The site on the signal recognition particle 19 kDa protein from Methanobacteriaceae poses a mixed chemical problem. Much of it is loop, with flexible arginines and lysines beside prolines and aromatic rings, so a helical binder has to accommodate both solvated charges and nonpolar surface.

The target sequence is: MNLIIWPTYLDSRKSRSEGRRVPLEYAVESPTASEILRAARKLQLEASMESDRAYPPSWWESSGRVVVEYNGKKSELLPKIARLVRSSRKR

The starting minibinder, 88 residues long, is: NDYIRKLIFEIRVLLALLRVLLQIKEVLEEMKEELEESGDDDGEDIIKELKDEIDEVNQELDEFEAKMEELIEEIEFIMKKEEEEDED

Structure prediction before any mutation:
Amino acid sequence: MNLIIWPTYLDSRKSRSEGRRVPLEYAVESPTASEILRAARKLQLEASMESDRAYPPSWWESSGRVVVEYNGKKSELLPKIARLVRSSRKR
Amino acid sequence: NDYIRKLIFEIRVLLALLRVLLQIKEVLEEMKEELEESGDDDGEDIIKELKDEIDEVNQELDEFEAKMEELIEEIEFIMKKEEEEDED
């Protein structure tokens, strides 16, 4: 099953009403679709990036999105992605 | 263009509904976290019920996001078509 992951889901600059879907402790500032793609691939998931897409509630920002093949719930995947994105930034 | 204005209005309505759903989800998540932190065995059934409700709200959010994208694509298609008509 293919899940769509928008960078807004993980963005510490966004409130939940603005589209964030993880707690602030898992979020990062201004995550990119590229970071999310790399994290999904580190979890050994089939993933691709669509860089021309904008999160519909913030259509003026062309953030891109990641499509991930995952046989579970988005709520289970997002914290794992978020932790890996945070880890990659500490380098 | 009256049709484009109608589509923009629908997007604004969907955005308002999406914000309400996100607020509902936040309340549900706060309730679930509070019960989990208490460690009370009596709350286990309620935690499962809250998890199921949160999953339903997430599915509704995904549907609203997809519908908004469809409307935006339709506006872009109409605008591109109007540019082609203006050239001749």

All structures and binding effects here are computed, not measured. Each variant is made from the best design so far, called the parent sequence.

## Variant 1: E29Q

Computationally, the binder carrying E29Q binds less well than the parent sequence. In helix 1, E29 lies against target R16 and forms a salt bridge with it. Glutamine keeps the shape without the charge, and the variant cannot be placed reliably on the target, so the charge seems to help in this background.

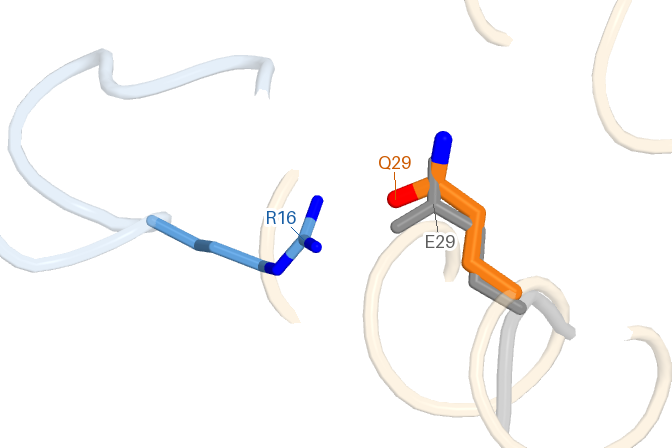
E29Q laid onto the parent pose, with the old side chain gray, the new one orange and target R16 blue. These views use one predicted model apiece and draw its polar contacts as dashes; the discussion ignores those that don't recur across predictions.

## Variant 2: L15Y, L61E, D62V

The L15Y, L61E, D62V variant looks like a worse binder in the prediction. In the parent sequence, L15 rests on target P57, L61 grazes target R21, and D62 pairs with target R21 and K74. No dependable binding mode emerges. Losing those salt bridges is a plausible cause, but the mutations cannot be separated.

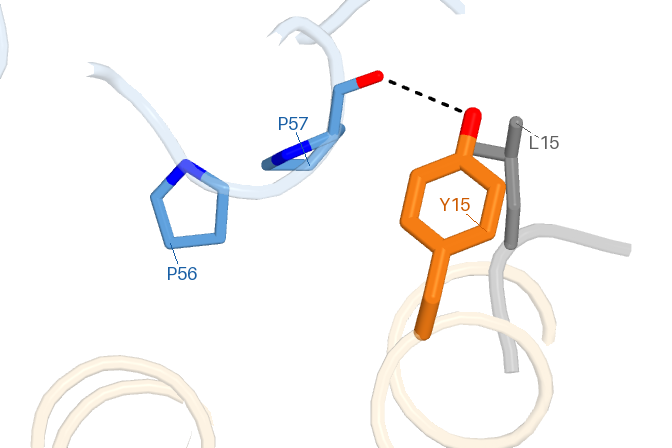
L15Y with target P56 and P57.

## Variant 3: L61I, E76K

Versus the parent sequence, L61I with E76K is predicted to bind better, and both helix 2 mutations are kept. I61 only brushes target R21, as leucine did, while K76 comes just within reach of target D52. Elsewhere, binder E69 gains packing against target W6. These small changes do not clearly explain the gain.

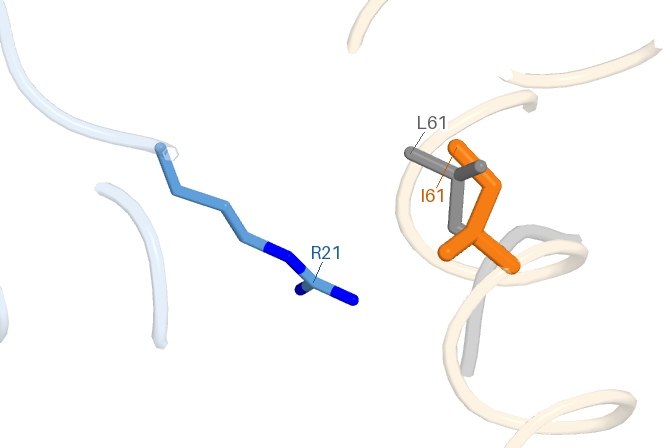
L61I with target R21.

## Variant 4: I61T, E65Q

Checked in silico, I61T with E65Q looks like a large downgrade, with no clear docking position. Binder I61 hardly touches the target, whereas E65 lies against target Y9 and Y55, hydrogen-bonds to both and pairs with target R21. An amide cannot keep that salt bridge, which makes E65Q the likelier culprit, though it is not tested alone.

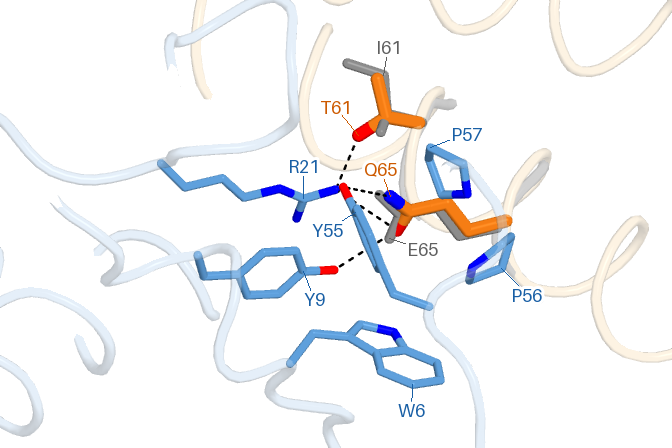
E65Q and I61T with target residues including Y9, R21 and Y55.

## Variant 5: E73D

Benchmarked against the parent sequence, E73D ranks higher for predicted binding and is carried forward. In helix 2, E73 only packs against target R53 at this stage, while D73 forms a salt bridge with it. Binder E69 also gains contact with target R53 and P56. The shorter side chain probably places the same charge better.

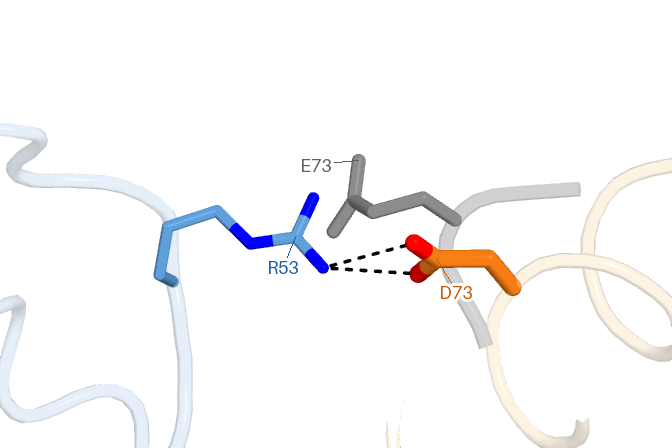
E73D with target R53.

## Variant 6: M68V

The computed affinity of M68V comes out behind that of the parent sequence. In helix 2, methionine spans target P56 and P57, but the short, branched valine reaches only P56. Binder E69 and I72 lose packing too, suggesting that the longer side chain helps seat this stretch of helix.

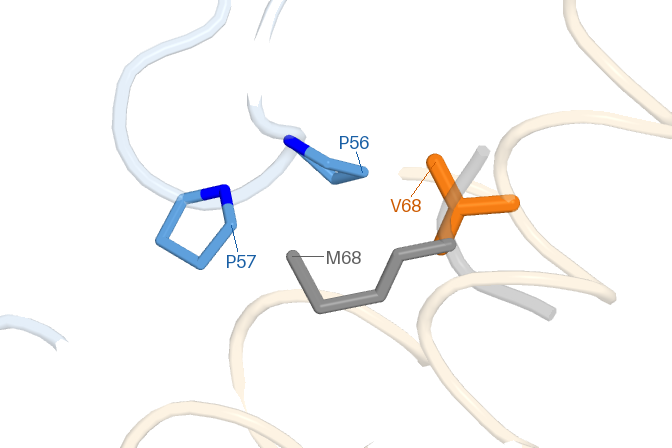
M68V with target P56 and P57.

## Variant 7: I72N

Computationally, I72N compares unfavorably with the parent sequence. One turn beyond binder M68, I72 covers target P56 and W59. Asparagine still touches W59 and hydrogen-bonds to the P56 backbone, but that bond apparently does not repay the lost nonpolar contact and the cost of desolvating an amide.

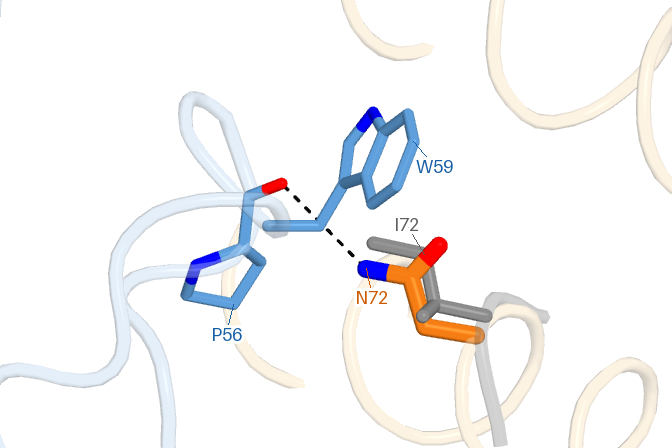
I72N with target P56 and W59.

## Variant 8: E29D, D55E, E65I

The E29D, D55E, E65I variant is modelled as a far worse binder, and its placement is uncertain. The first two mutations keep their charge but alter their reach toward target R16 and K73, respectively. E65I removes the carboxylate that engages target Y9, Y55 and R21, and is the likeliest cause without being isolated.

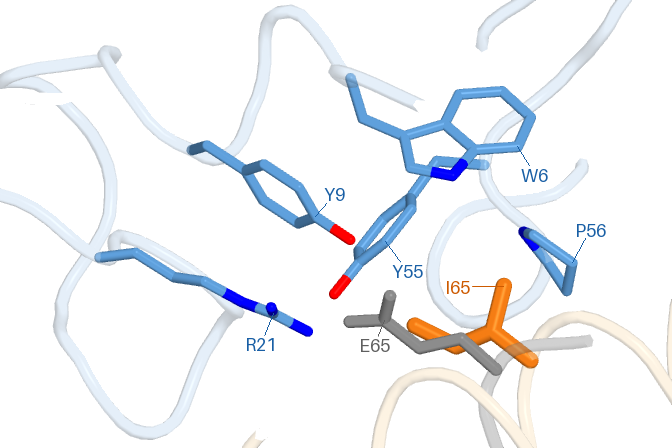
E65I with target W6, Y9, R21, Y55 and P56.

## Variant 9: E29A, E69R

Versus the parent sequence, E29A with E69R is expected to bind much worse, and no convincing complex forms. Alanine gives up the salt bridge to target R16. E69R puts a positive charge where a helix 2 glutamate bridges target R53 and R65, so repulsion probably contributes.

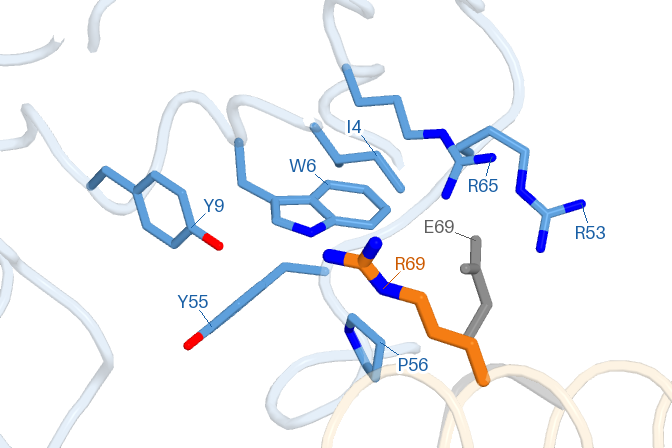
E69R laid onto the parent pose, with target residues including W6, R53, P56 and R65.

## Variant 10: E29L, D55Q, M68H

In silico, E29L, D55Q and M68H together look like a severe downgrade. The binder loses the acids that pair with target R16 and K73, and a polar ring replaces the methionine lying over the target prolines. Without a trustworthy structure, the blame cannot be divided.

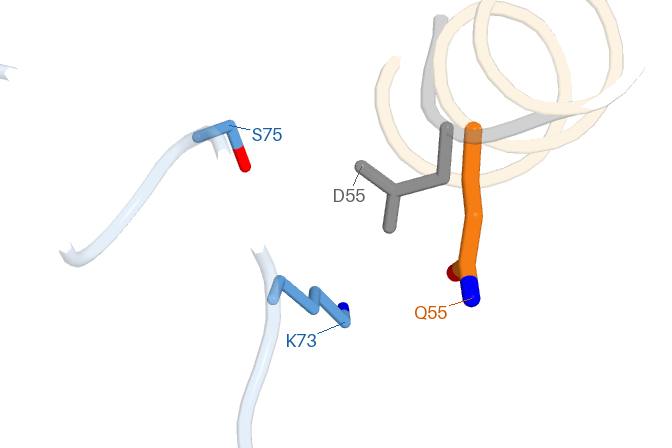
D55Q laid onto the parent pose, with target K73 and S75.

## Variant 11: V20A, D86N

The V20A, D86N variant ranks about equally with the parent sequence for predicted binding and is not kept. Neither position, in helix 1 and helix 2 respectively, holds a lasting contact with the target before or after mutation.

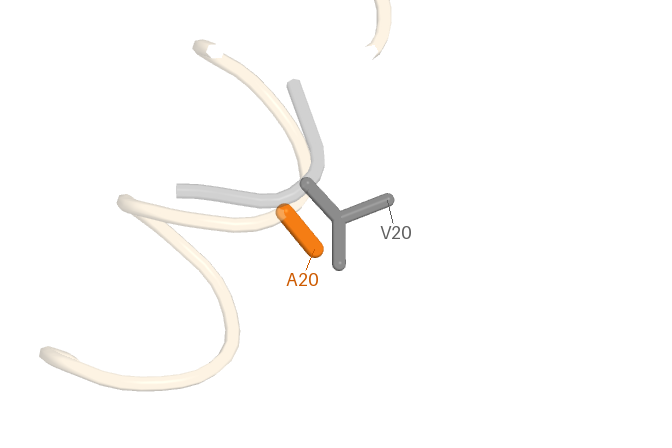
V20A, with no target residue close enough to draw.

## Variant 12: L22N, E29Q

The predicted affinity of L22N with E29Q comes out ahead, and this becomes the parent sequence. In helix 1, N22 keeps leucine's contact with target S17 and adds target R16, while Q29 hydrogen-bonds to R16 in place of the salt bridge. E29Q alone loses in variant 1, so context matters. N22 may compensate, although the parent sequence has also changed in helix 2.

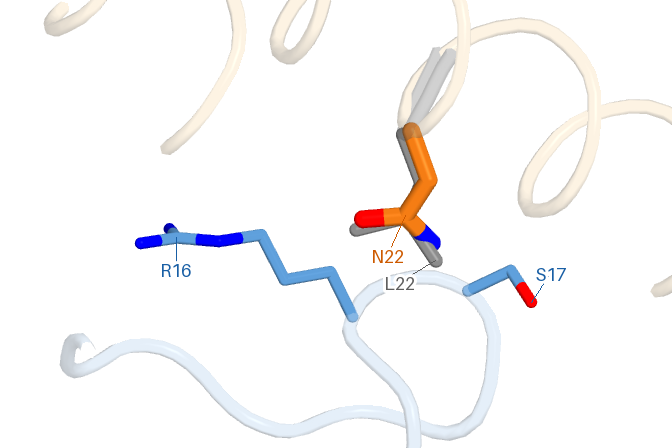
L22N with target R16 and S17.

## Variant 13: E26Q, E69Q

Computationally, the binder carrying E26Q and E69Q binds far less well than the parent sequence. Binder E26 packs and pairs with target R16, which Q26 merely skims. Q69 retains its packing on target R53 and P56 but loses the salt bridges to target R53 and R65. Since both mutations nearly preserve shape, charge at one or both positions is probably decisive.

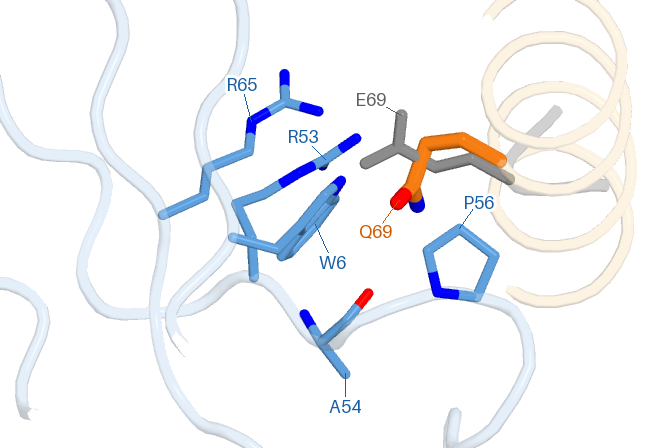
E69Q with target W6, R53, A54, P56 and R65.

## Variant 14: K25D, E33M, E49N

The K25D, E33M, E49N variant looks like a better binder in the model, and all three mutations are kept. In helix 1, K25 sits near the like charge of target R21, whereas D25 forms a salt bridge with target R16. Binder N58 now hydrogen-bonds to target R21, I61 packs against it, and binder R19 replaces N22 against target S17. Positions 33 and 49 make no lasting contact, so the charge reversal is the probable, though unisolated, cause.

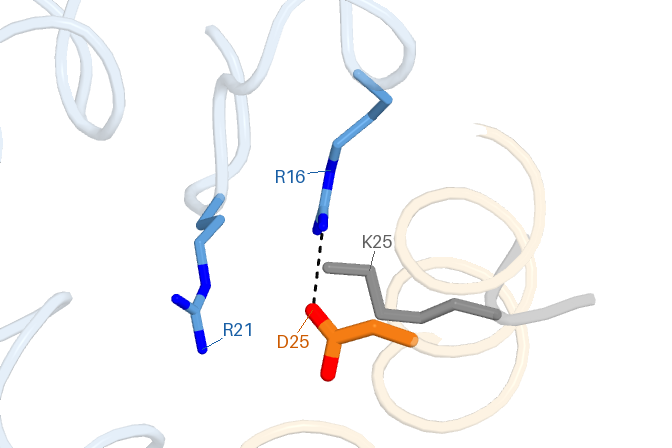
K25D with target R16 and R21.

## Variant 15: F9I, N22R, I78L

Versus the parent sequence, the F9I, N22R, I78L variant is predicted to bind worse. Binder R22 stretches across target R16, S17 and G19, hydrogen-bonding to the S17 backbone and target Y55. However, binder R19 and Q23 both lose hold of S17. That loss, or added positive charge at a basic site, may outweigh the new contacts. Positions 9 and 78 lie outside the interface but could affect the fold.

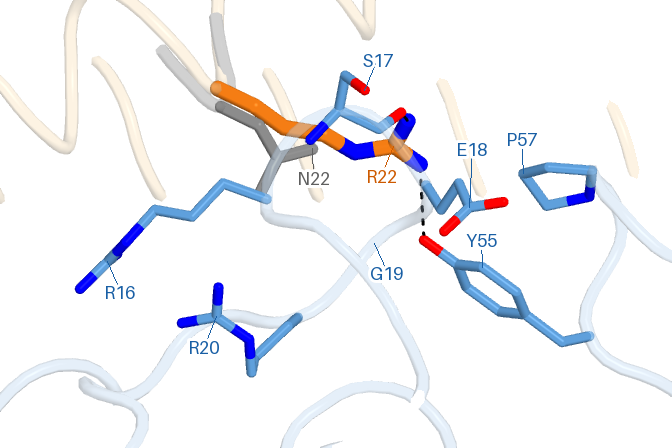
N22R with target residues including R16, S17, G19 and Y55.

## Variant 16: D55A, N58S

Checked in silico, D55A with N58S looks like a wash, so the parent sequence stays. In helix 2, A55 still touches target K73, and S58 keeps the hydrogen bond to target R21. Binder D52 gains a salt bridge to K73 as binder E65 loses its own to R21, and these changes may cancel.

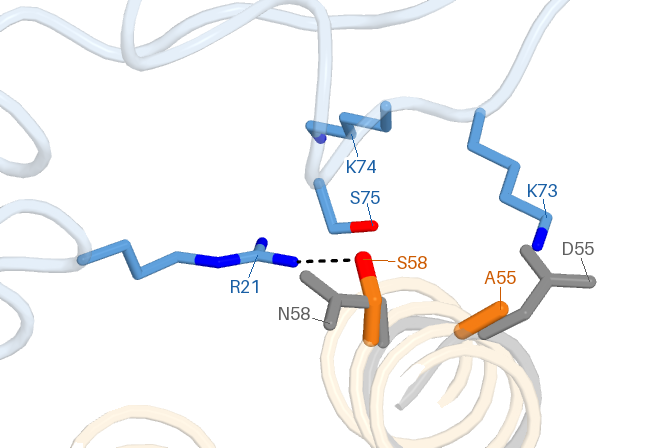
N58S and D55A with target R21, K73, K74 and S75.

## Variant 17: R12K, D40A

The R12K, D40A variant ranks about level for computed binding and is not adopted. Binder positions 12, in helix 1, and 40, in the loop, have no persistent target partner in either design.

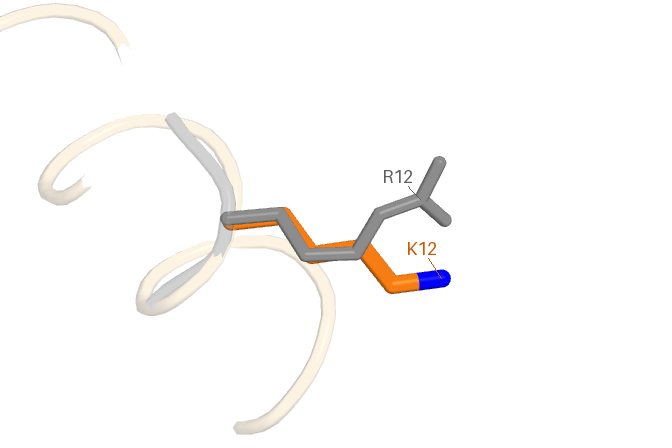
R12K, with no target residue near enough to show.

## Variant 18: K6A

The modelled affinity of K6A comes out about even, leaving the parent sequence unchanged. Neither lysine nor alanine at this early helix 1 position engages the target steadily.

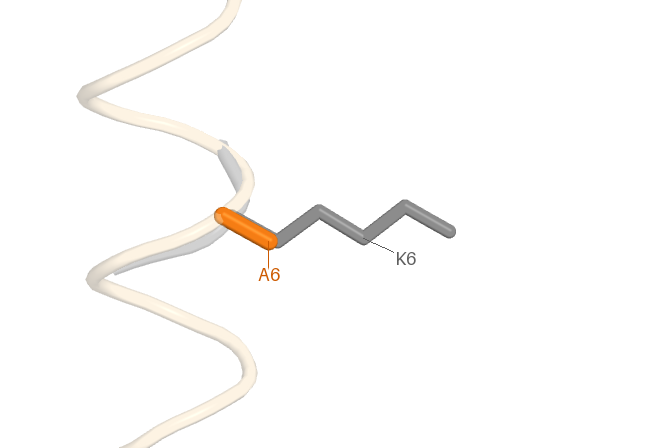
K6A, with no target residue within drawing range.

## What the target wants

The best design is variant 14, which carries L22N, K25D, E29Q, E33M, E49N, L61I, E73D and E76K. It is predicted to bind far better than the start, and its interface is modelled with confidence.

Its sequence is: NDYIRKLIFEIRVLLALLRVLNQIDEVLQEMKMELEESGDDDGEDIIKNLKDEIDEVNQEIDEFEAKMEELIDEIKFIMKKEEEEDED

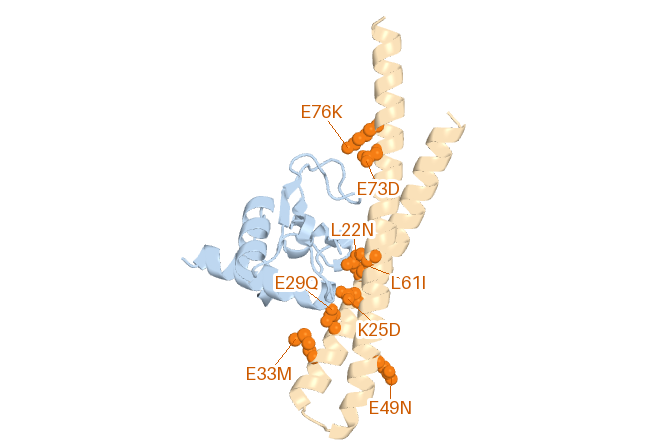
The final complex, with the target pale blue, the binder pale orange and side chains that differ from the start as orange spheres.

The predictions favor a row of acids along binder helix 2: D62 for target R21 and K74, E65 for target Y9, Y55 and R21, E69 for target R53 and R65, and the shorter D73 for R53. Every variant that removes the acid at 65 or 69 fares far worse, though each also carries other mutations. Beside these, the predictions favor nonpolar side chains with enough reach, with binder M68 and I72 covering the target's P56, P57 and W59 patch and binder L15 adjoining.

On helix 1, the favored arrangement is polar or acidic, with binder N22, D25 and E26 around target R16, and binder R19 and Q23 at target S17. The acids at binder positions 29 and 55 can be given up in some backgrounds, and variants confined to noncontacting positions change little. The predictions argue against placing positive charge opposite the target's arginines, shortening or adding polarity to the side chains over its prolines, and assuming that an extra hydrogen bond means a better binder.